A site that combines hydrophobic side chains with charges of both signs poses an awkward chemical problem: each kind of surface needs a different partner, and a charge that attracts one residue may repel its neighbor. Here, an 83-residue minibinder faces such a site on a bacterial reverse transcriptase-like protein.

Target sequence: MRVYIWSDGAAMPNGGPAGAGYVVVGMGGVHLLSSEPLGDRTNNVAEYMAVRNALRAAADAGATSAYVRMDSAVVVGHLTGASRARAEHLIQLKEEVEAQKARYPGGVRFTRISRAQNGVADELAKNGARASKALSADRRR

Starting binder: MRVRRVPINLTREDVAEIGEQLAREFRAAGRPPPETPEEVLEAKSAKLRRGAQEIFRAPVEVIIDPVGEGYRLTIRIFEEDPR

A model of the two together, with the target as the first chain:
Amino acid sequence: MRVYIWSDGAAMPNGGPAGAGYVVVGMGGVHLLSSEPLGDRTNNVAEYMAVRNALRAAADAGATSAYVRMDSAVVVGHLTGASRARAEHLIQLKEEVEAQKARYPGGVRFTRISRAQNGVADELAKNGARASKALSADRRR
Amino acid sequence: MRVRRVPINLTREDVAEIGEQLAREFRAAGRPPPETPEEVLEAKSAKLRRGAQEIFRAPVEVIIDPVGEGYRLTIRIFEEDPR
Repeated sequence: MRVYIWSDGAAMPNGGPAGAGYVVVGMGGVHLLSSEPLGDRTNNVAEYMAVRNALRAAADAGATSAYVRMDSAVVVGHLTGASRARAEHLIQLKEEVEAQKARYPGGVRFTRISRAQNGVADELAKNGARASKALSADRRR
Repeated sequence: MRVRRVPINLTREDVAEIGEQLAREFRAAGRPPPETPEEVLEAKSAKLRRGAQEIFRAPVEVIIDPVGEGYRLTIRIFEEDPR
């Protein structure tokens, strides 16, 4: 089953409460939507976690081929080989994404899109970040 | 027909932040910005509906409900059954 994935990560602010958002569309309609709190993360970490989680969820649901659309030039560049991840924690996240990609016998392709074209995933990611902020406030009580 | 729902929870502070972002966008485009929370939520909802319609290729509504001192936006997607 081929799927189309829109993913986005948001930190509000960078290094603060973060969230992941993604949409998985299979043949014949919407397959998955998710908004996930991630705790405190940088923007790039949140982006990586979002696509890792989207690929995991889609593969768990039976996807065998994926076209992934993201609005992060940095992460798409790392995943397509146009640039190299250098920070150790980003290298580790890239390896986790590669492990999820290995579950796709039909392959996974990444394309950068504009933030305007990624509006639903962006809002789901921000919703997750807001949930992260709320959870942090509760722990301080 | 399936109806999928995606809730988005916003505090009044979240709406104010959205309003500030939209105001910057509107001014950059030479347009008068939204002035009230209702106008801010309407503008945000229109953007979400358009984006969701492009992704899902299905009718979409965005419902705005007050919840406490905040708001809930619910994205409703009306899909045909996959059979």

All structures and binding effects here are predictions from computer models, not measurements. Each variant makes substitutions in the best binder so far, called the baseline.

## Ile18Arg

Problem: Is Ile18Arg predicted to make this a weaker binder?

Solution: Yes, weaker in the model. Ile18, in the binder's first helix, only grazes target Arg130. Arginine forms a salt bridge with target Glu123 but brings positive charge near Arg130, and that repulsion may outweigh the gain. The baseline stays.

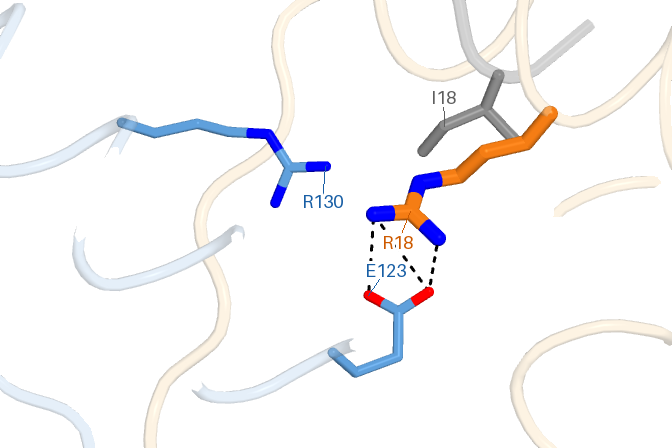
Ile18Arg, with the old side chain in gray, the new one in orange, and target Glu123 and Arg130 in blue. These views use one predicted model apiece and draw its polar contacts as dashes; the text counts only contacts that most of the models share.

## Pro7Val, Leu10Arg and Glu79Asp

Problem: Can the variant with Pro7Val, Leu10Arg and Glu79Asp out-bind the baseline?

Solution: No, it is predicted to fall far short, and no reliable complex emerges. Leu10, on the first strand, normally rests against target Arg130, so arginine there may be repelled. The other two substitutions could also contribute.

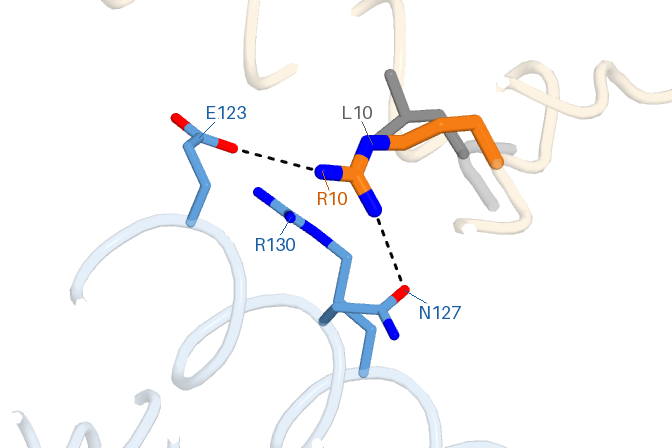
Leu10Arg with target Glu123, Asn127 and Arg130.

## Asp14Pro and Ile18Lys

Problem: Does the variant with Asp14Pro and Ile18Lys outperform the baseline?

Solution: No, it badly underperforms in the model, leaving its placement uncertain. Removing Asp14 takes away a salt bridge to target Arg130, and proline may disrupt the first helix. Lysine's share cannot be separated out.

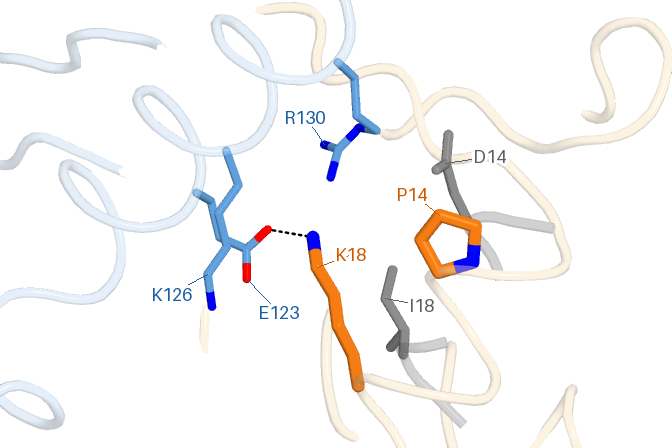
Asp14Pro and Ile18Lys with target Glu123, Lys126 and Arg130.

## Lys44Glu

Problem: Is Lys44Glu enhancing, neutral or detrimental for predicted affinity?

Solution: Strongly detrimental, with no convincing bound arrangement. Lys44, in the second helix, lies against target Glu123 and forms a salt bridge with it. Reversing the charge probably turns attraction into repulsion.

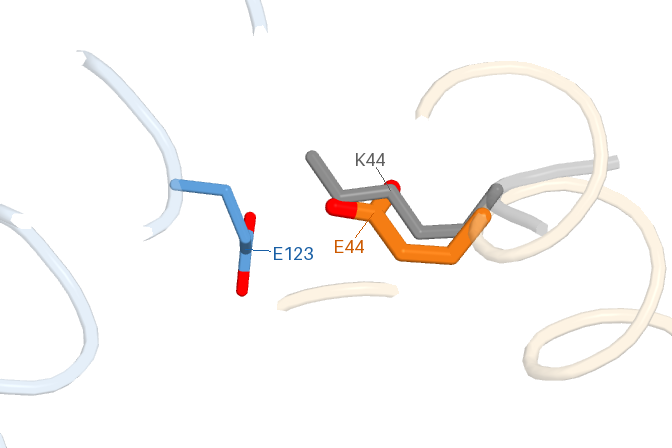
Lys44Glu with target Glu123.

## Ala52Arg

Problem: Does Ala52Arg push predicted affinity up or down?

Solution: Far down, and the binder cannot be placed reliably. Ala52, in the second helix, just brushes target Val120. A long, charged side chain probably fits poorly beside that hydrophobic residue.

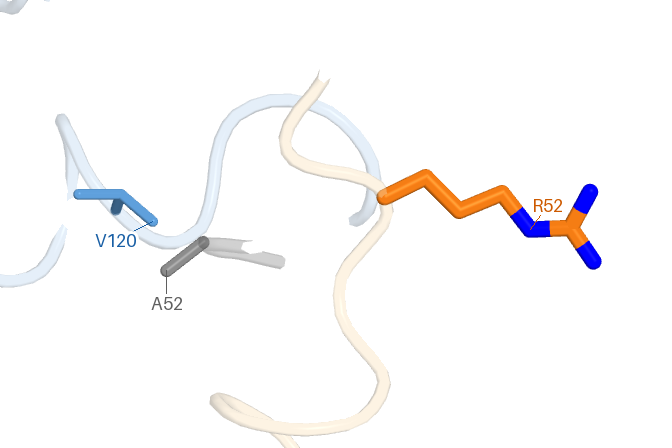
Ala52Arg laid onto the baseline's pose, with target Val120.

## Arg4Met and Asp14Tyr

Problem: Do Arg4Met and Asp14Tyr raise, lower or preserve predicted binding?

Solution: They lower it sharply. Methionine settles against target His31, which Arg4 only skims. Tyrosine still touches target Arg130 but cannot replace aspartate's salt bridge, and binder Leu10 loses its packing there. Those losses are a plausible cause, though neither substitution is tested alone.

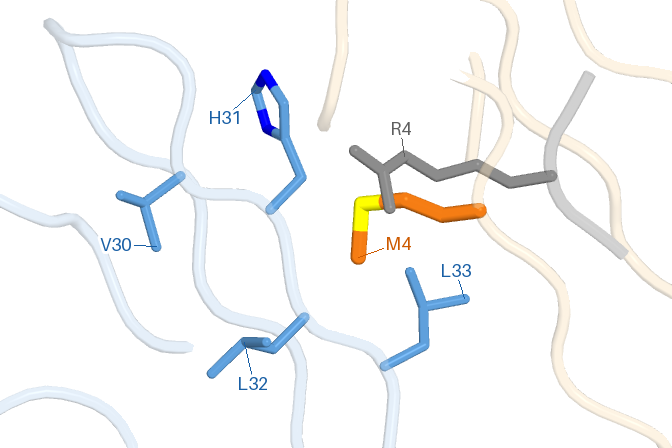
Arg4Met with target Val30, His31, Leu32 and Leu33.

## Gly51Gln

Problem: Is Gly51Gln expected to weaken binding?

Solution: No, predicted binding is stronger, in fact. Gly51 scarcely reaches target Val120, whereas glutamine lies against target Gly119. The added reach may help, as may replacing a flexible glycine within the second helix. This variant becomes the baseline.

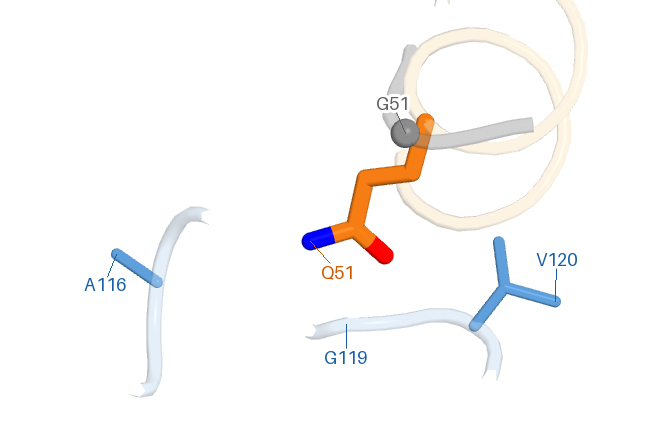
Gly51Gln with target Ala116, Gly119 and Val120.

## Arg4Leu, Lys44Tyr and Phe56Val

Problem: Can the variant with Arg4Leu, Lys44Tyr and Phe56Val out-bind the baseline?

Solution: No, the prediction is a tie. Leucine loses Arg4's hydrogen bonds to the target backbone at Val30 and His31. Tyrosine swaps Lys44's salt bridge with target Glu123 for a hydrogen bond. Valine keeps Phe56's contact with target Val30 but loses Val23, Val25 and Leu33. Binder Ile55 and Ile77 pick up target Val23 and Val30, respectively, perhaps compensating. The baseline stays.

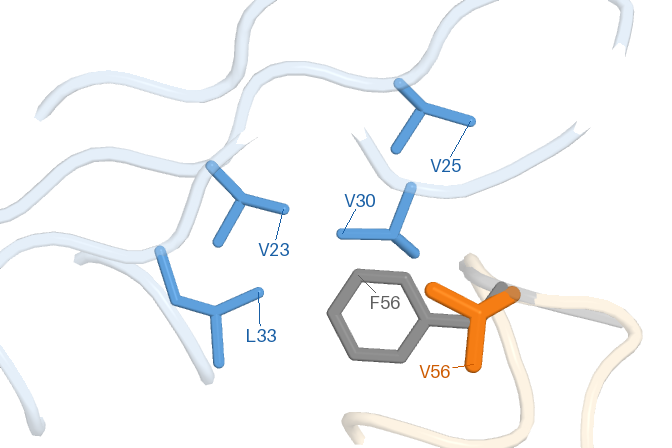
Phe56Val with target Val23, Val25, Val30 and Leu33.

## Glu20Arg and Gln51Phe

Problem: Does the variant with Glu20Arg and Gln51Phe outperform the baseline?

Solution: No, it is predicted to underperform. Position 20 makes no lasting target contact with either side chain. Phenylalanine keeps glutamine's contact with target Gly119 and adds Ala116, but binder Lys44 loses its packing against target Glu123. The ring may shift the helix, although its effect is not isolated here.

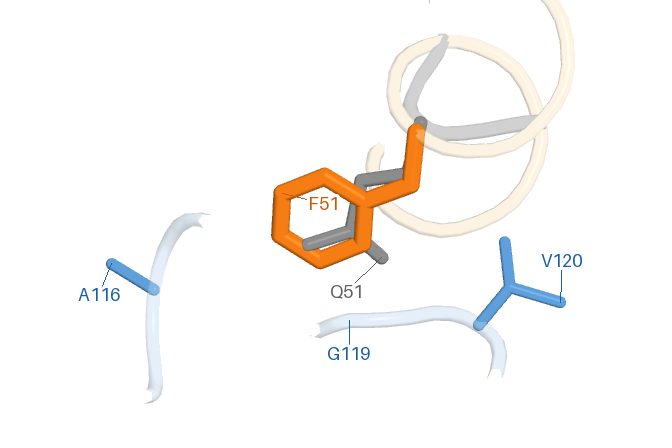
Gln51Phe with target Ala116, Gly119 and Val120.

## Pro7Thr and Ile18Arg

Problem: Are Pro7Thr and Ile18Arg together enhancing, neutral or detrimental?

Solution: Enhancing for predicted affinity, and both join the baseline. Position 7 keeps its backbone hydrogen bond to target Asn127. Arg18 again bridges to target Glu123, now with target Lys126 rather than Arg130 as its positive neighbor. Binder Lys47 and Gln51 gain hydrogen bonds to the backbone of target Ala116, and binder Leu48 meets target Val120, while binder Leu10 and Gln51 lose packing.

Ile18Arg alone sets the starting design back, so context seems to matter: Thr7, Gln51 or both may help accommodate it.

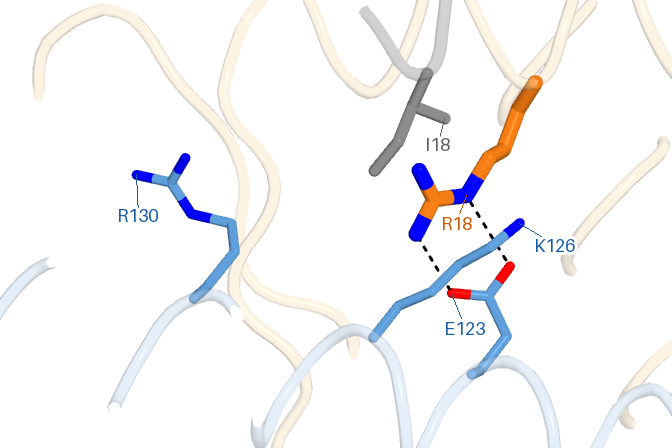
Ile18Arg with target Glu123, Lys126 and Arg130.

## Gln21Glu

Problem: Does Gln21Glu push predicted affinity up or down?

Solution: Neither direction, it seems. Gln21, in the first helix, hardly meets target Lys126. Glutamate forms a salt bridge with it but also approaches target Asp122, so attraction and repulsion may cancel. The baseline keeps glutamine.

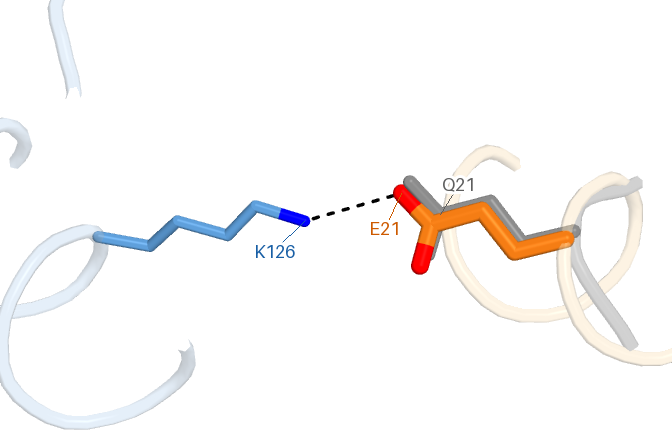
Gln21Glu with target Lys126.

## Glu79Leu

Problem: Does Glu79Leu raise, lower or preserve predicted binding?

Solution: It raises it. Glu79, on the third strand, touches target His31 and hydrogen-bonds to it. Leucine keeps only the packing, and binder Lys47 loses its bond to target Ala116. A nonpolar side chain may cover His31 without the cost of stripping water from a charge. Leu79 is carried forward.

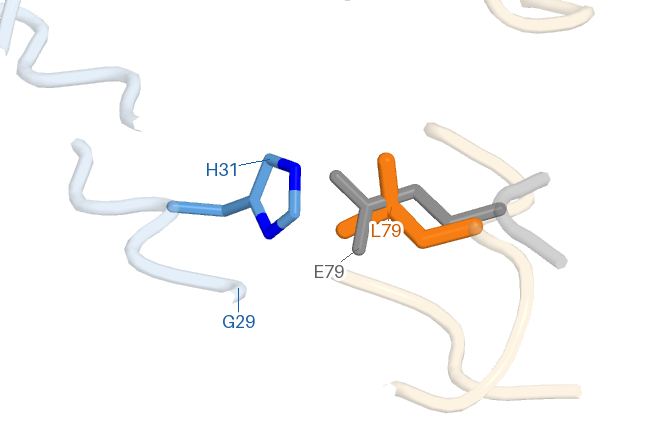
Glu79Leu with target Gly29 and His31.

## Asp65Glu

Problem: Does Asp65Glu make this a weaker binder in the model?

Solution: Not weaker, just about equivalent. Both side chains are acidic, and neither engages the target consistently from the second strand. Binder Lys47 regains its bond to target Ala116 without evident benefit. The baseline stays.

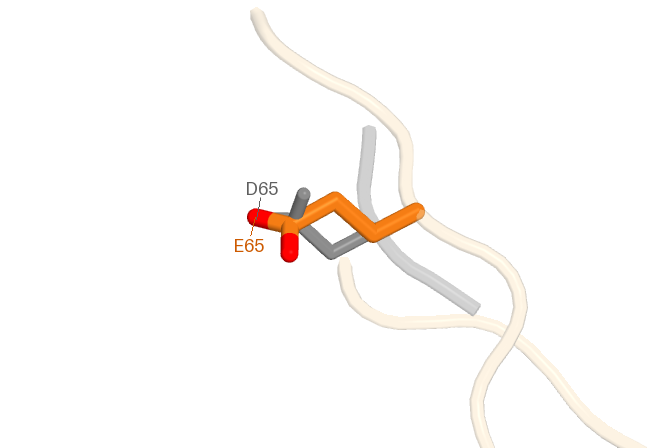
Asp65Glu, with no target residue near enough to draw.

## Phe56Leu

Problem: Can the Phe56Leu variant out-bind the baseline?

Solution: No, its predicted binding falls far short. From the second helix, Phe56 spans target Val23, Val25, His31 and Leu33, while leucine retains only His31. Binder Ile55 gains target Val23, but binder Gln51 loses a hydrogen bond to target Gly119. Lost hydrophobic coverage probably matters in this baseline, although valine is tolerated in the earlier triple substitution, so size is not the whole story.

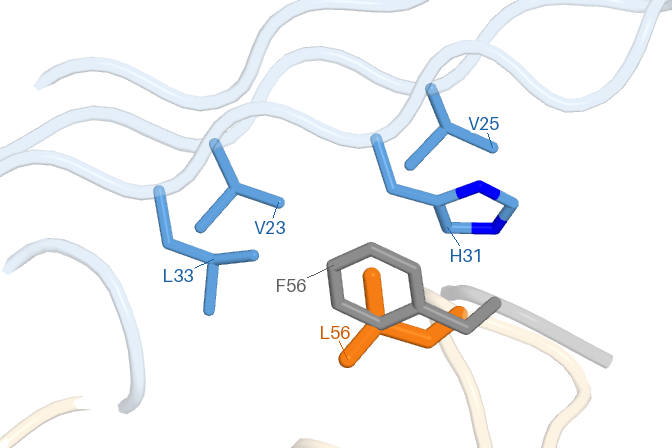
Phe56Leu with target Val23, Val25, His31 and Leu33.

## Leu48Ala, Gln51Met and Ala52Ser

Problem: Does the variant with Leu48Ala, Gln51Met and Ala52Ser outperform the baseline?

Solution: No, it is predicted to do much worse, and yields no trustworthy complex. Alanine lacks Leu48's reach toward target Val120 and Glu123. Methionine cannot reproduce Gln51's hydrogen bonds to the target backbone, and serine adds polarity near Val120. Any of these could contribute.

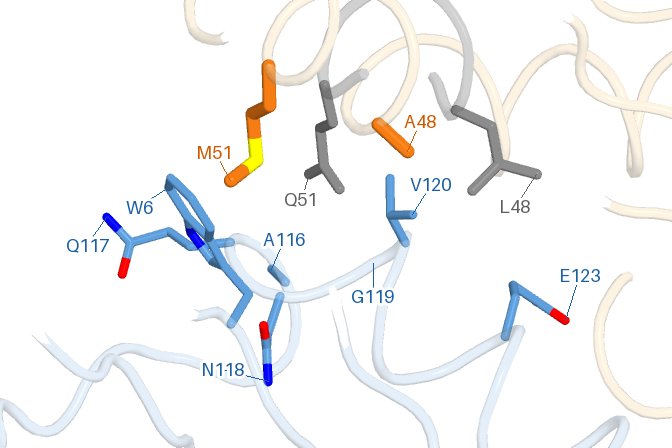
Leu48Ala and Gln51Met laid onto the baseline's pose, with target residues including Ala116, Gly119, Val120 and Glu123.

## Leu10Asn

Problem: Is Leu10Asn enhancing, neutral or detrimental for predicted affinity?

Solution: Severely detrimental. Leu10 now only brushes target Glu123 and Arg130, and asparagine still grazes Arg130. These contacts do not explain the drop; perhaps leucine supports the binder's own fold.

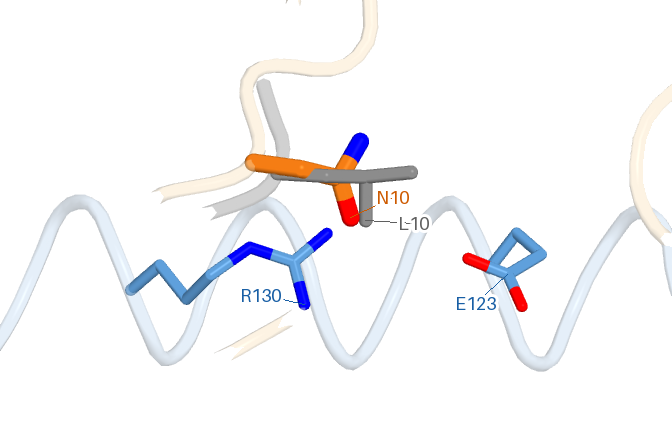
Leu10Asn with target Glu123 and Arg130.

## Gln51Phe

Problem: Does Gln51Phe alone push predicted affinity up or down?

Solution: Steeply down. Gln51 hydrogen-bonds to the backbone of target Ala116 and Gly119, while phenylalanine merely leans on Gly119. This exposed backbone appears to suit a polar amide better than an aromatic ring.

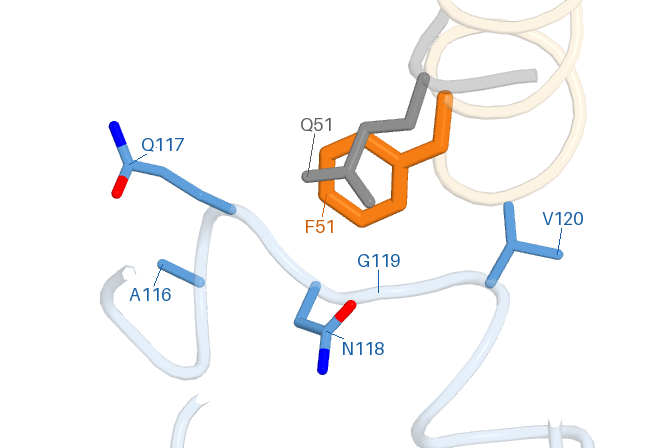
Gln51Phe with target Ala116 through Val120.

## Thr11Gly, Gln21Glu and Gly70Asp

Problem: Do Thr11Gly, Gln21Glu and Gly70Asp raise, lower or preserve predicted binding?

Solution: They raise it, and all three are kept. Neither Thr11, in a loop, nor Gly70, on the third strand, has a stable target contact. Now Gly11 skims target Arg130 and Asp70 forms a salt bridge with it. Binder Glu21 and Glu17 both bridge to target Lys126, with Glu21 again near target Asp122. Binder Arg18 also rests against Lys126, and binder Lys47 regains its bond to target Ala116.

Since Gln21Glu alone is neutral on an earlier baseline, Asp70 is a tempting explanation, but no variant isolates it.

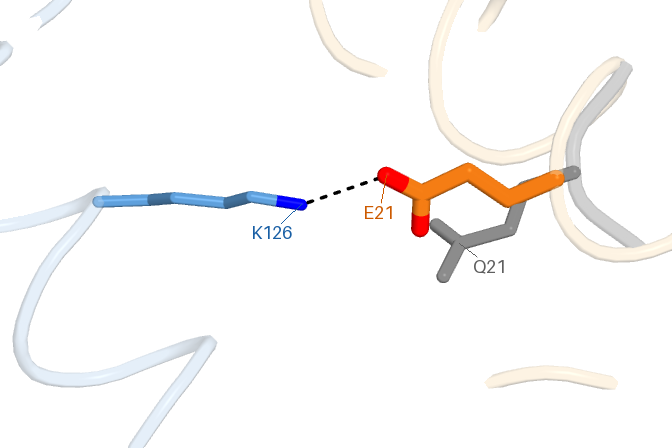
Gln21Glu with target Lys126.

## What this target wants

That last variant is the best overall, with far stronger predicted binding than the start and a confidently modelled interface. It carries Pro7Thr, Thr11Gly, Ile18Arg, Gln21Glu, Gly51Gln, Gly70Asp and Glu79Leu.

Final binder: MRVRRVTINLGREDVAERGEELAREFRAAGRPPPETPEEVLEAKSAKLRRQAQEIFRAPVEVIIDPVGEDYRLTIRIFLEDPR

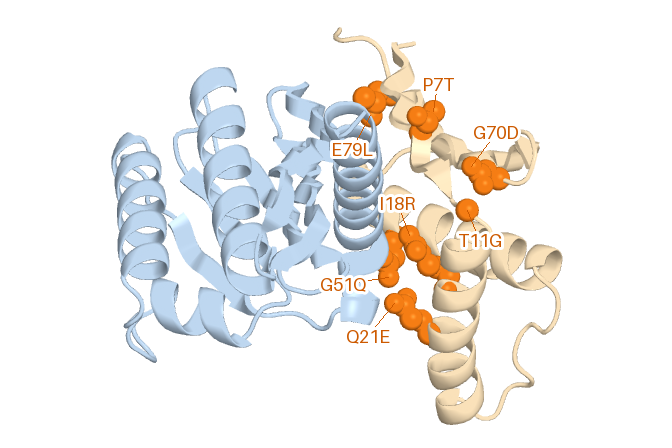
The final complex, with the target in pale blue, the binder in pale orange and the substituted side chains as orange spheres.

Over the target's strands, the predictions favor hydrophobic cover: binder Phe56 across target Val23, Val25, His31 and Leu33, Ile55 against target Trp6, and Leu79 against target His31. Along the target's helix, they favor binder Leu48 against Val120 and a hydrogen-bonding glutamine at position 51 facing the backbone of Ala116 and Gly119. The binder's backbone at positions 7 and 9 holds target Asn127.

The preferred charges complement the target's. Binder Lys44 and, in this context, Arg18 meet target Glu123; binder Glu17 and Glu21 meet target Lys126; and binder Asp14 and Asp70 meet target Arg130.

The predictions argue against an acid at binder position 44, arginine at 52, phenylalanine at 51, leucine at 56 and polar replacements for Leu10. They also suggest checking the neighbors of every new salt bridge, since a nearby like charge may erase its benefit.